Interviewer: A methionine near the C-terminus of our target, a flavodoxin-like domain-containing protein from Pseudomonadota, sits at the centre of the site.

The target sequence is: MASLLIVYHSRTGGSRQMADAAAEAARAETDTRLMRAREAGPDDLLAADGYLFCAPENLAALSGEMKEFFDRCYYPVLGRIEGRAYAQMVCAGSDGENAARQTARIATGWRLREVQEPLIICTHAQTQEAILAEKTIPDDDLRKCRELGQAMAAGLAMGAF

The starting minibinder is: MDRFDPRLFDRLVDFLADVFGLSRLGPEQRRKVRHGFRGFVWLFRQAGFDPFDDDFDFDDLSDEDRRRFRAVFKMLLDNPDLLDELRRRLR

A model of the two together, with the target as the first chain:
Amino acid sequence: MASLLIVYHSRTGGSRQMADAAAEAARAETDTRLMRAREAGPDDLLAADGYLFCAPENLAALSGEMKEFFDRCYYPVLGRIEGRAYAQMVCAGSDGENAARQTARIATGWRLREVQEPLIICTHAQTQEAILAEKTIPDDDLRKCRELGQAMAAGLAMGAF
Amino acid sequence: MDRFDPRLFDRLVDFLADVFGLSRLGPEQRRKVRHGFRGFVWLFRQAGFDPFDDDFDFDDLSDEDRRRFRAVFKMLLDNPDLLDELRRRLR
């Protein structure tokens, strides 16, 4: 059975909620592992057939802990995961595009196949207090995460990509 | 190799409109289904269904199967590069 690896990083709960929603829906469709970026490694990437990366945009960039995961894993798996499907989700205040672009450039370096444009969810946190506060992702946005998780997992299981 | 079957195609289009919550597929979506017809049939077979089987009926699909096909087929119709690649993989 094909397998999906979801790698996430979350500082204020937003990305965790998004990754949890996607993982729940994906597990109904195929073998799915949900891992923190800090805990995932090259062997986990090698073992999976497709990937969903979920992280916040912090300070207009991909969050540091997710970037560290990519830094740690990039060369160990380079040339060994080409053609595998991926998508990404980003939790951002008001933008998220630069974080998504950074992940996409790394994924292109791995020669992964992007199966959907980035799902960016903006919380619209603008004050320091709102930015640092724990987030609650609206149900409509979590539904989008579940749909992406389901589509990724079912597509892998059926051999669509 | 499966040949294009206009009656099956019409039933597939109706099925997709139904699972997408539409009264009918728009012209662009319908063209993509026509373009990817063999790919969609192949995916049904990967899921354990044969649309060319005399006993097959889209209305007999479970709610779970309907959600699964909706998710995968919507992704394929929204991302033409994926559909084109699936077509290239099939003989």

How do they meet?

Designer: Binder helices 2 and 3 surround that methionine, target M158, while helix 4 lies against neighbouring target loops. Every structure and binding outcome here comes from computation, not measurement.

Interviewer: The first step pairs binder swaps A47I and R89I. A47 grazes target M158, and R89 hydrogen-bonds to the target's G159 backbone.

Designer: The variant is predicted to bind much more weakly, with no reliable pose. Losing the hydrogen bond may contribute, but neither swap is isolated.

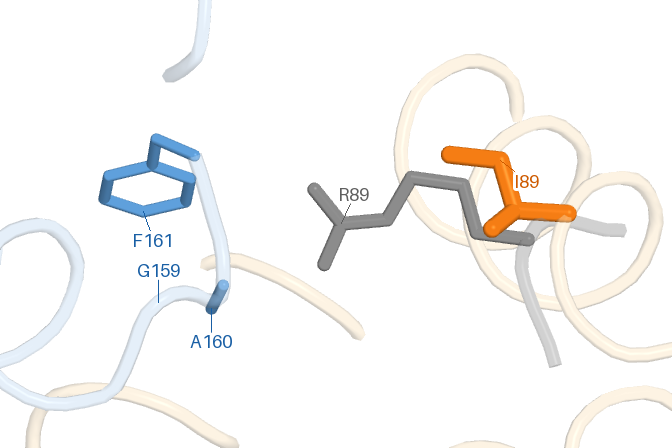
R89I beside target G159, A160 and F161, with the old side chain gray, the new one orange and target residues blue. These views use one predicted model apiece and draw its polar contacts as dashes; the text follows the consensus of the predictions, so the two can differ.

Interviewer: What about M75K? This helix 3 methionine rests against target V115, Q116, A151 and F161.

Designer: It is predicted to bind far more weakly, and no convincing complex emerges. Burying a charge in that largely hydrophobic pocket is probably costly.

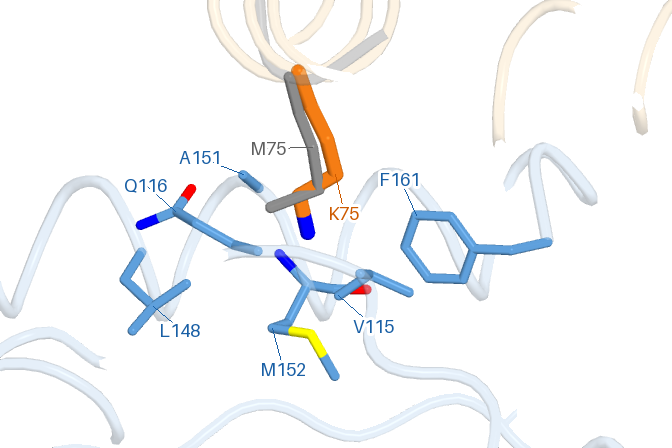
M75K, overlaid on the earlier pose, with target V115, A151 and F161.

Interviewer: And V72G, where helix 3 covers target A154, G155 and M158?

Designer: That design is predicted to bind much more weakly, and its placement is uncertain. Glycine likely leaves a cavity and loosens the helix.

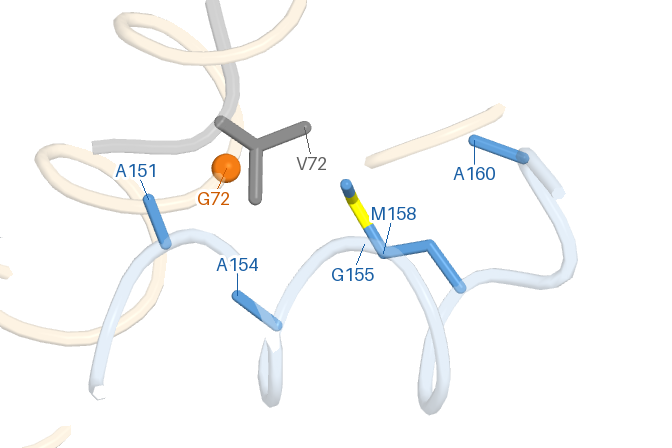
V72G facing target A154, G155 and M158.

Interviewer: Next come E64I and M75F. E64 skims target A28, and M75 occupies its pocket.

Designer: Together they yield a design predicted to bind far more weakly. I64 has no stable contact. F75 keeps methionine's neighbours, but the binder loses some packing on target A151 and G155 and a hydrogen bond to V115. The rigid ring may wedge the surfaces apart, though E64I could contribute.

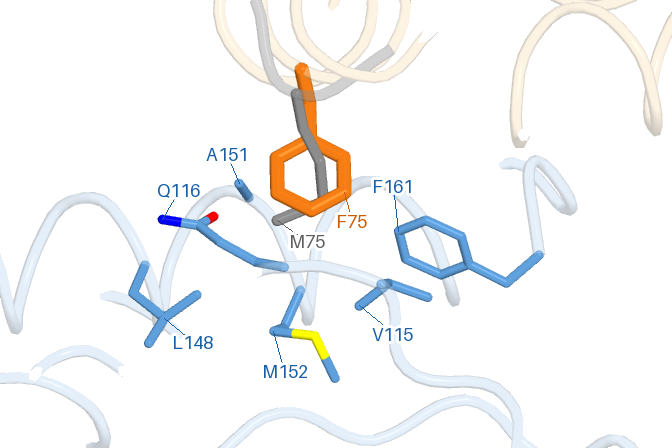
M75F among target V115, Q116, A151 and F161.

Interviewer: On helix 2, L43 touches target M158 and A160. What does L43V do?

Designer: With valine, the binder is predicted to bind much more weakly. It still meets M158 but misses A160, suggesting that leucine's reach matters.

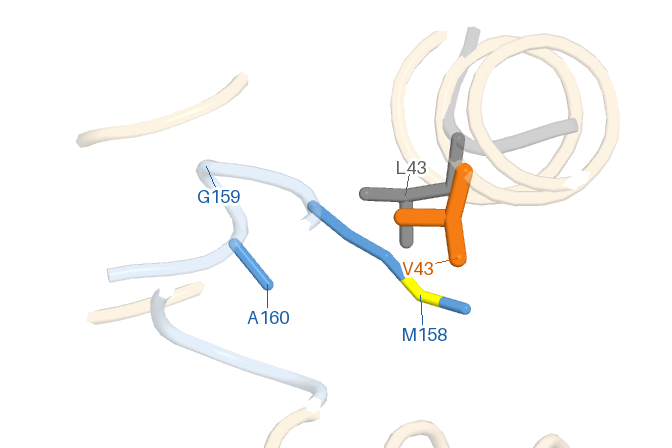
L43V near target M158 and A160.

Interviewer: Suppose that leucine takes L43Y, alongside L86Y on helix 4, where L86 brushes target G159 and A160?

Designer: This pair is predicted to bind far more weakly. Y43 leaves A160 for target A154 and a hydrogen bond to E29, and both tyrosines touch M158. Binder W42, V72 and E85 each lose packing, so the rings may crowd the interface.

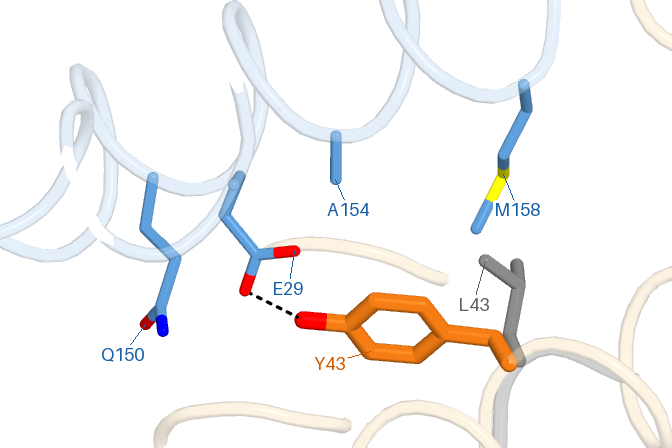
L43Y with target E29, A154 and M158, the old binder overlaid on the new pose.

Interviewer: How about V72M with R89K, changing the valine over target G155 and the arginine bonded to G159?

Designer: The result is predicted to bind much more weakly. K89 keeps the bond and M72 additionally reaches target A160, but binder L43, R68 and L82 lose contacts. Perhaps methionine displaces its neighbours, although lysine may share the blame.

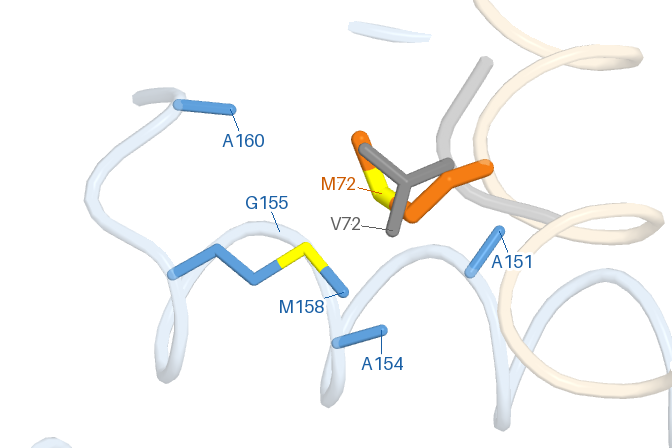
V72M against target A154, G155, M158 and A160.

Interviewer: The binder's loop residue N79 hydrogen-bonds to the backbone of target V115. What happens with N79D?

Designer: It is predicted to bind far more weakly, despite a new salt bridge to target R113. Aspartate loses the backbone bond, and its charge may sit poorly near backbone carbonyls and target E114.

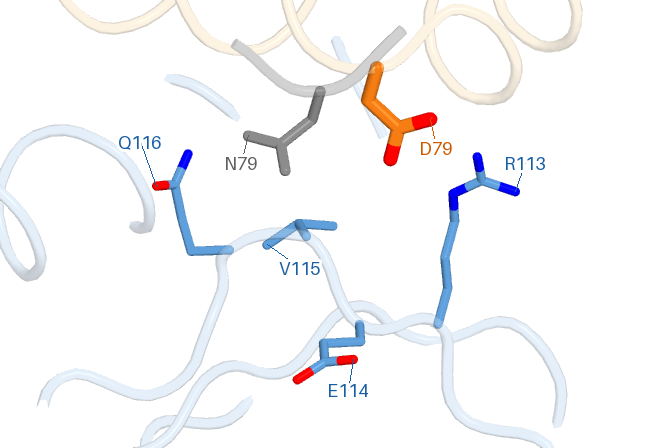
N79D beside target R113, E114 and V115.

Interviewer: Now take R70N and R89Y. R70 on helix 3 just reaches target E147, while R89 holds the G159 backbone.

Designer: This variant is predicted to bind much more weakly and lacks a dependable pose. Tyrosine may be unable to reproduce arginine's bond, but the two effects cannot be separated.

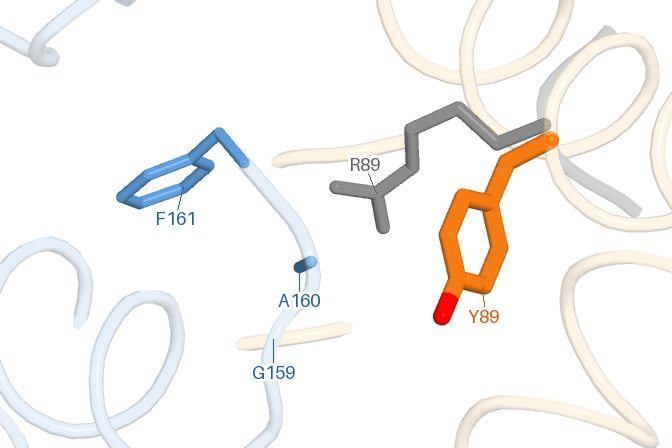
R89Y, overlaid on the earlier pose, near target G159, A160 and F161.

Interviewer: And Q46E, where helix 2 leans on target M158?

Designer: Glutamate leaves the design predicted to bind more weakly. It only grazes M158, and binder V72 and E85 lose some packing. A charge probably suits that greasy neighbour less than an amide does.

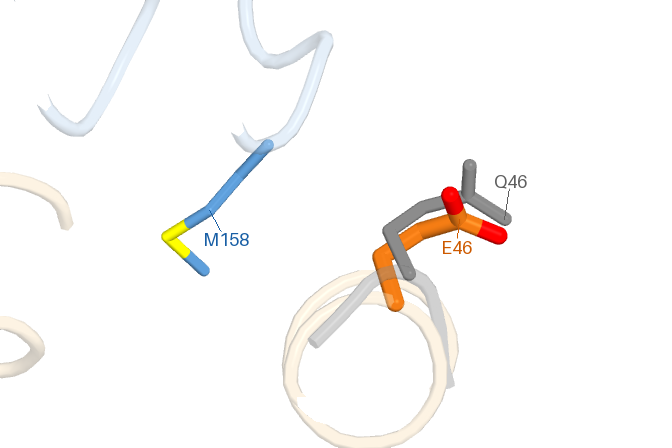
Q46E next to target M158.

Interviewer: The start remains the best design so far. What about A71L, where helix 3 meets target Q150 and A151?

Designer: This one is predicted to bind more tightly, and the swap is kept. Leucine retains both contacts and adds target E147. Covering more of the target helix apparently outweighs binder R68's lost packing on A154 and M158.

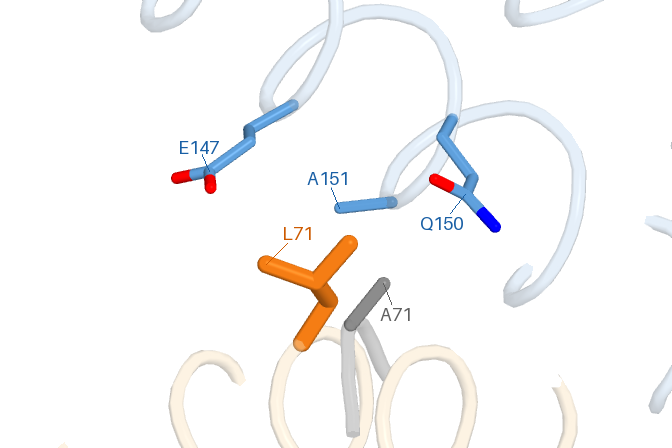
A71L against target E147, Q150 and A151.

Interviewer: On that background, the next step adds R67Y and N79A. R67 skims target Q150, and N79 now only brushes target E114 and V115.

Designer: The combination is predicted to bind more tightly and becomes the best design so far. Y67 settles against Q150, while A79 stays peripheral. Binder R68 regains target A154, L76 meets A160, and R89 adds a bond to the A160 backbone. Tyrosine's broad face or a resettled loop could explain it, so neither swap gets sole credit.

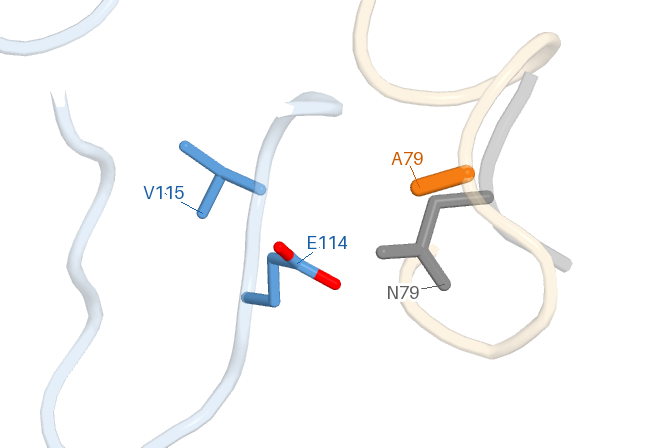
N79A beside target E114 and V115.

Interviewer: Then R68N with L82M? R68 touches target A154 and forms a salt bridge with E29, while L82 on helix 4 contacts target R113, V115 and F161.

Designer: That design is predicted to bind far more weakly. N68 hydrogen-bonds to target E29 and Q150, and M82 keeps leucine's partners. The salt bridge disappears and binder E64 approaches E29, so repulsion is plausible, though L82M may also matter.

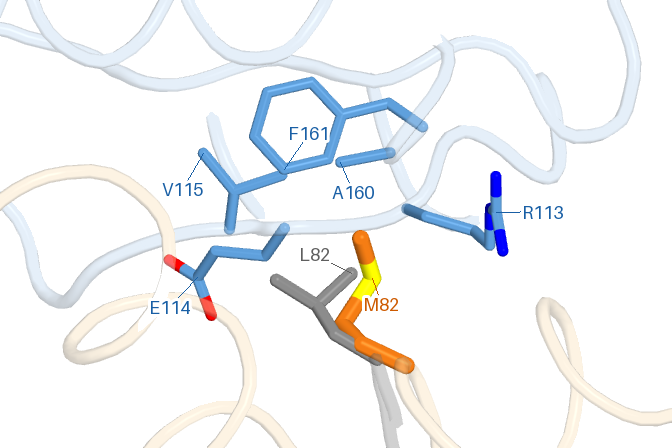
L82M among target R113, V115 and F161.

Interviewer: What does R70I do alone, given arginine's faint contact with target E147?

Designer: It is predicted to bind more weakly. Isoleucine makes no lasting contact. The contacts explain little here, though longer-range attraction to E147 may be lost.

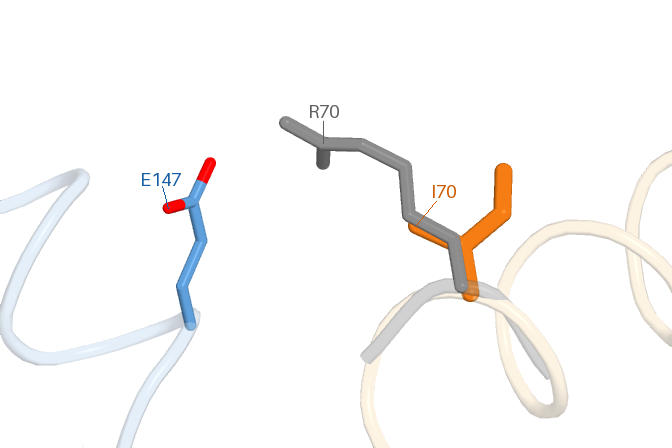
R70I near target E147.

Interviewer: Consider Y67G and R89F. Y67 lies on target Q150, and R89 bonds to the G159 and A160 backbone.

Designer: With both, the binder is predicted to bind much more weakly. Neither new residue holds on to the target. Lost packing, lost hydrogen bonds and a floppier helix could all contribute.

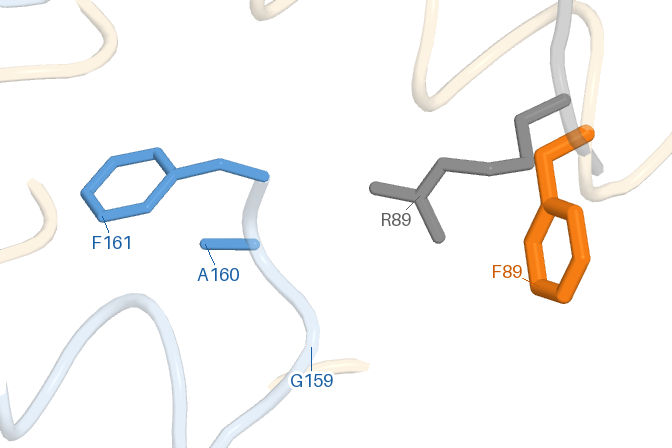
R89F beside target G159, A160 and F161.

Interviewer: And L43Q with R70K, replacing the leucine on target M158 and A160 and the arginine near E147?

Designer: The pair is predicted to bind far more weakly. Q43 keeps both neighbours, K70 has no stable contact, and binder L76 and R89 lose their hold on A160. A polar amide in a hydrophobic patch is my suspicion, but it isn't isolated.

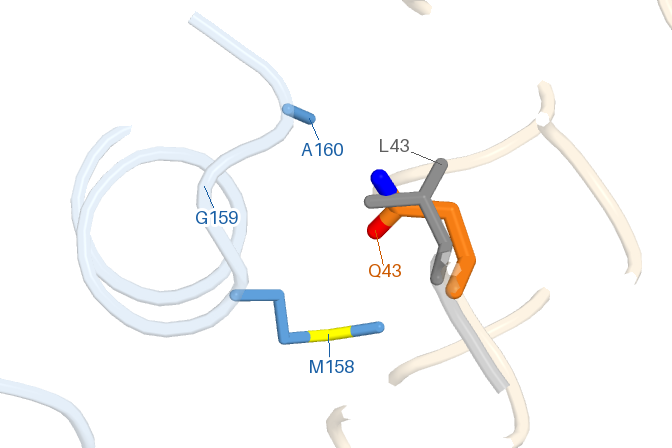
L43Q facing target M158 and A160.

Interviewer: What of G21E with M75D? G21 sits in a loop without steady target contact, and M75 nestles against target V115, A151 and F161.

Designer: This variant is predicted to bind much more weakly, with no trustworthy pose. As with lysine, a charge in the pocket is the likely cause, although G21E could disturb its loop.

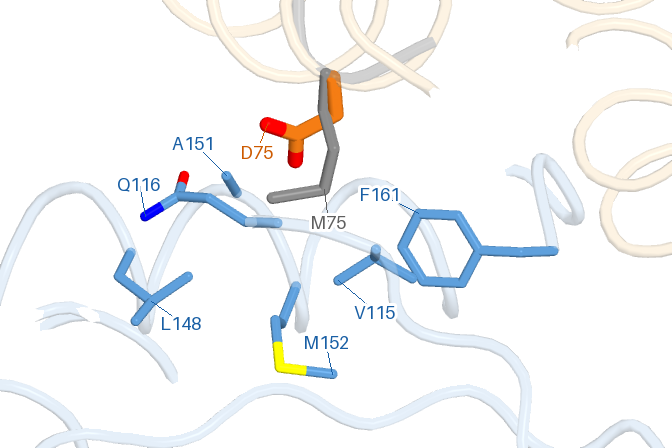
M75D, overlaid on the earlier pose, with target V115, A151 and F161.

Interviewer: Which design comes out best overall?

Designer: The one carrying R67Y, A71L and N79A. It is predicted to bind far more tightly than the start, with a confidently modelled interface.

Its sequence is: MDRFDPRLFDRLVDFLADVFGLSRLGPEQRRKVRHGFRGFVWLFRQAGFDPFDDDFDFDDLSDEDRYRFRLVFKMLLDAPDLLDELRRRLR

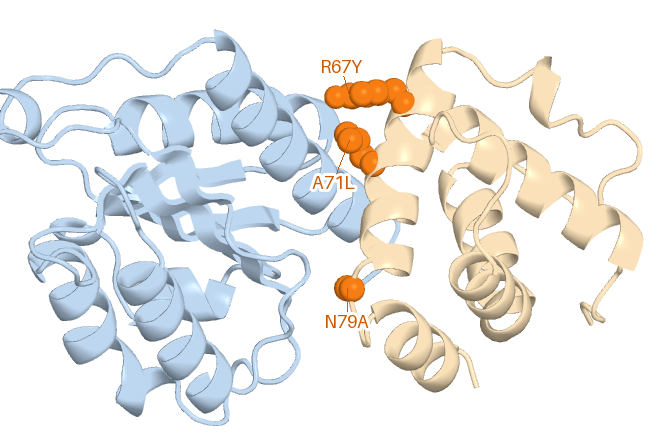
The final complex, with the target pale blue, the binder pale orange and the side chains changed by R67Y, A71L and N79A as orange spheres.

Interviewer: So what does this target want from a binder?

Designer: The predictions favor a closely fitted hydrophobic core: binder L43 and V72 around target M158, and M75 against target V115, A151 and F161. Beside it, they prefer neutral glutamine at binder position 46, leucine at 71 and arginine at 70. Paired swaps give less direct support for Y67 with A79, for R68 opposite target E29, and for R89 donating hydrogen bonds to the target's G159 and A160 backbone.

They argue against charge at binder position 75, acids at 46 or 79, and shrinking 43 or 72. Bulkier residues at 43, 72 or 75 also look unfavourable, though each appears only alongside another swap.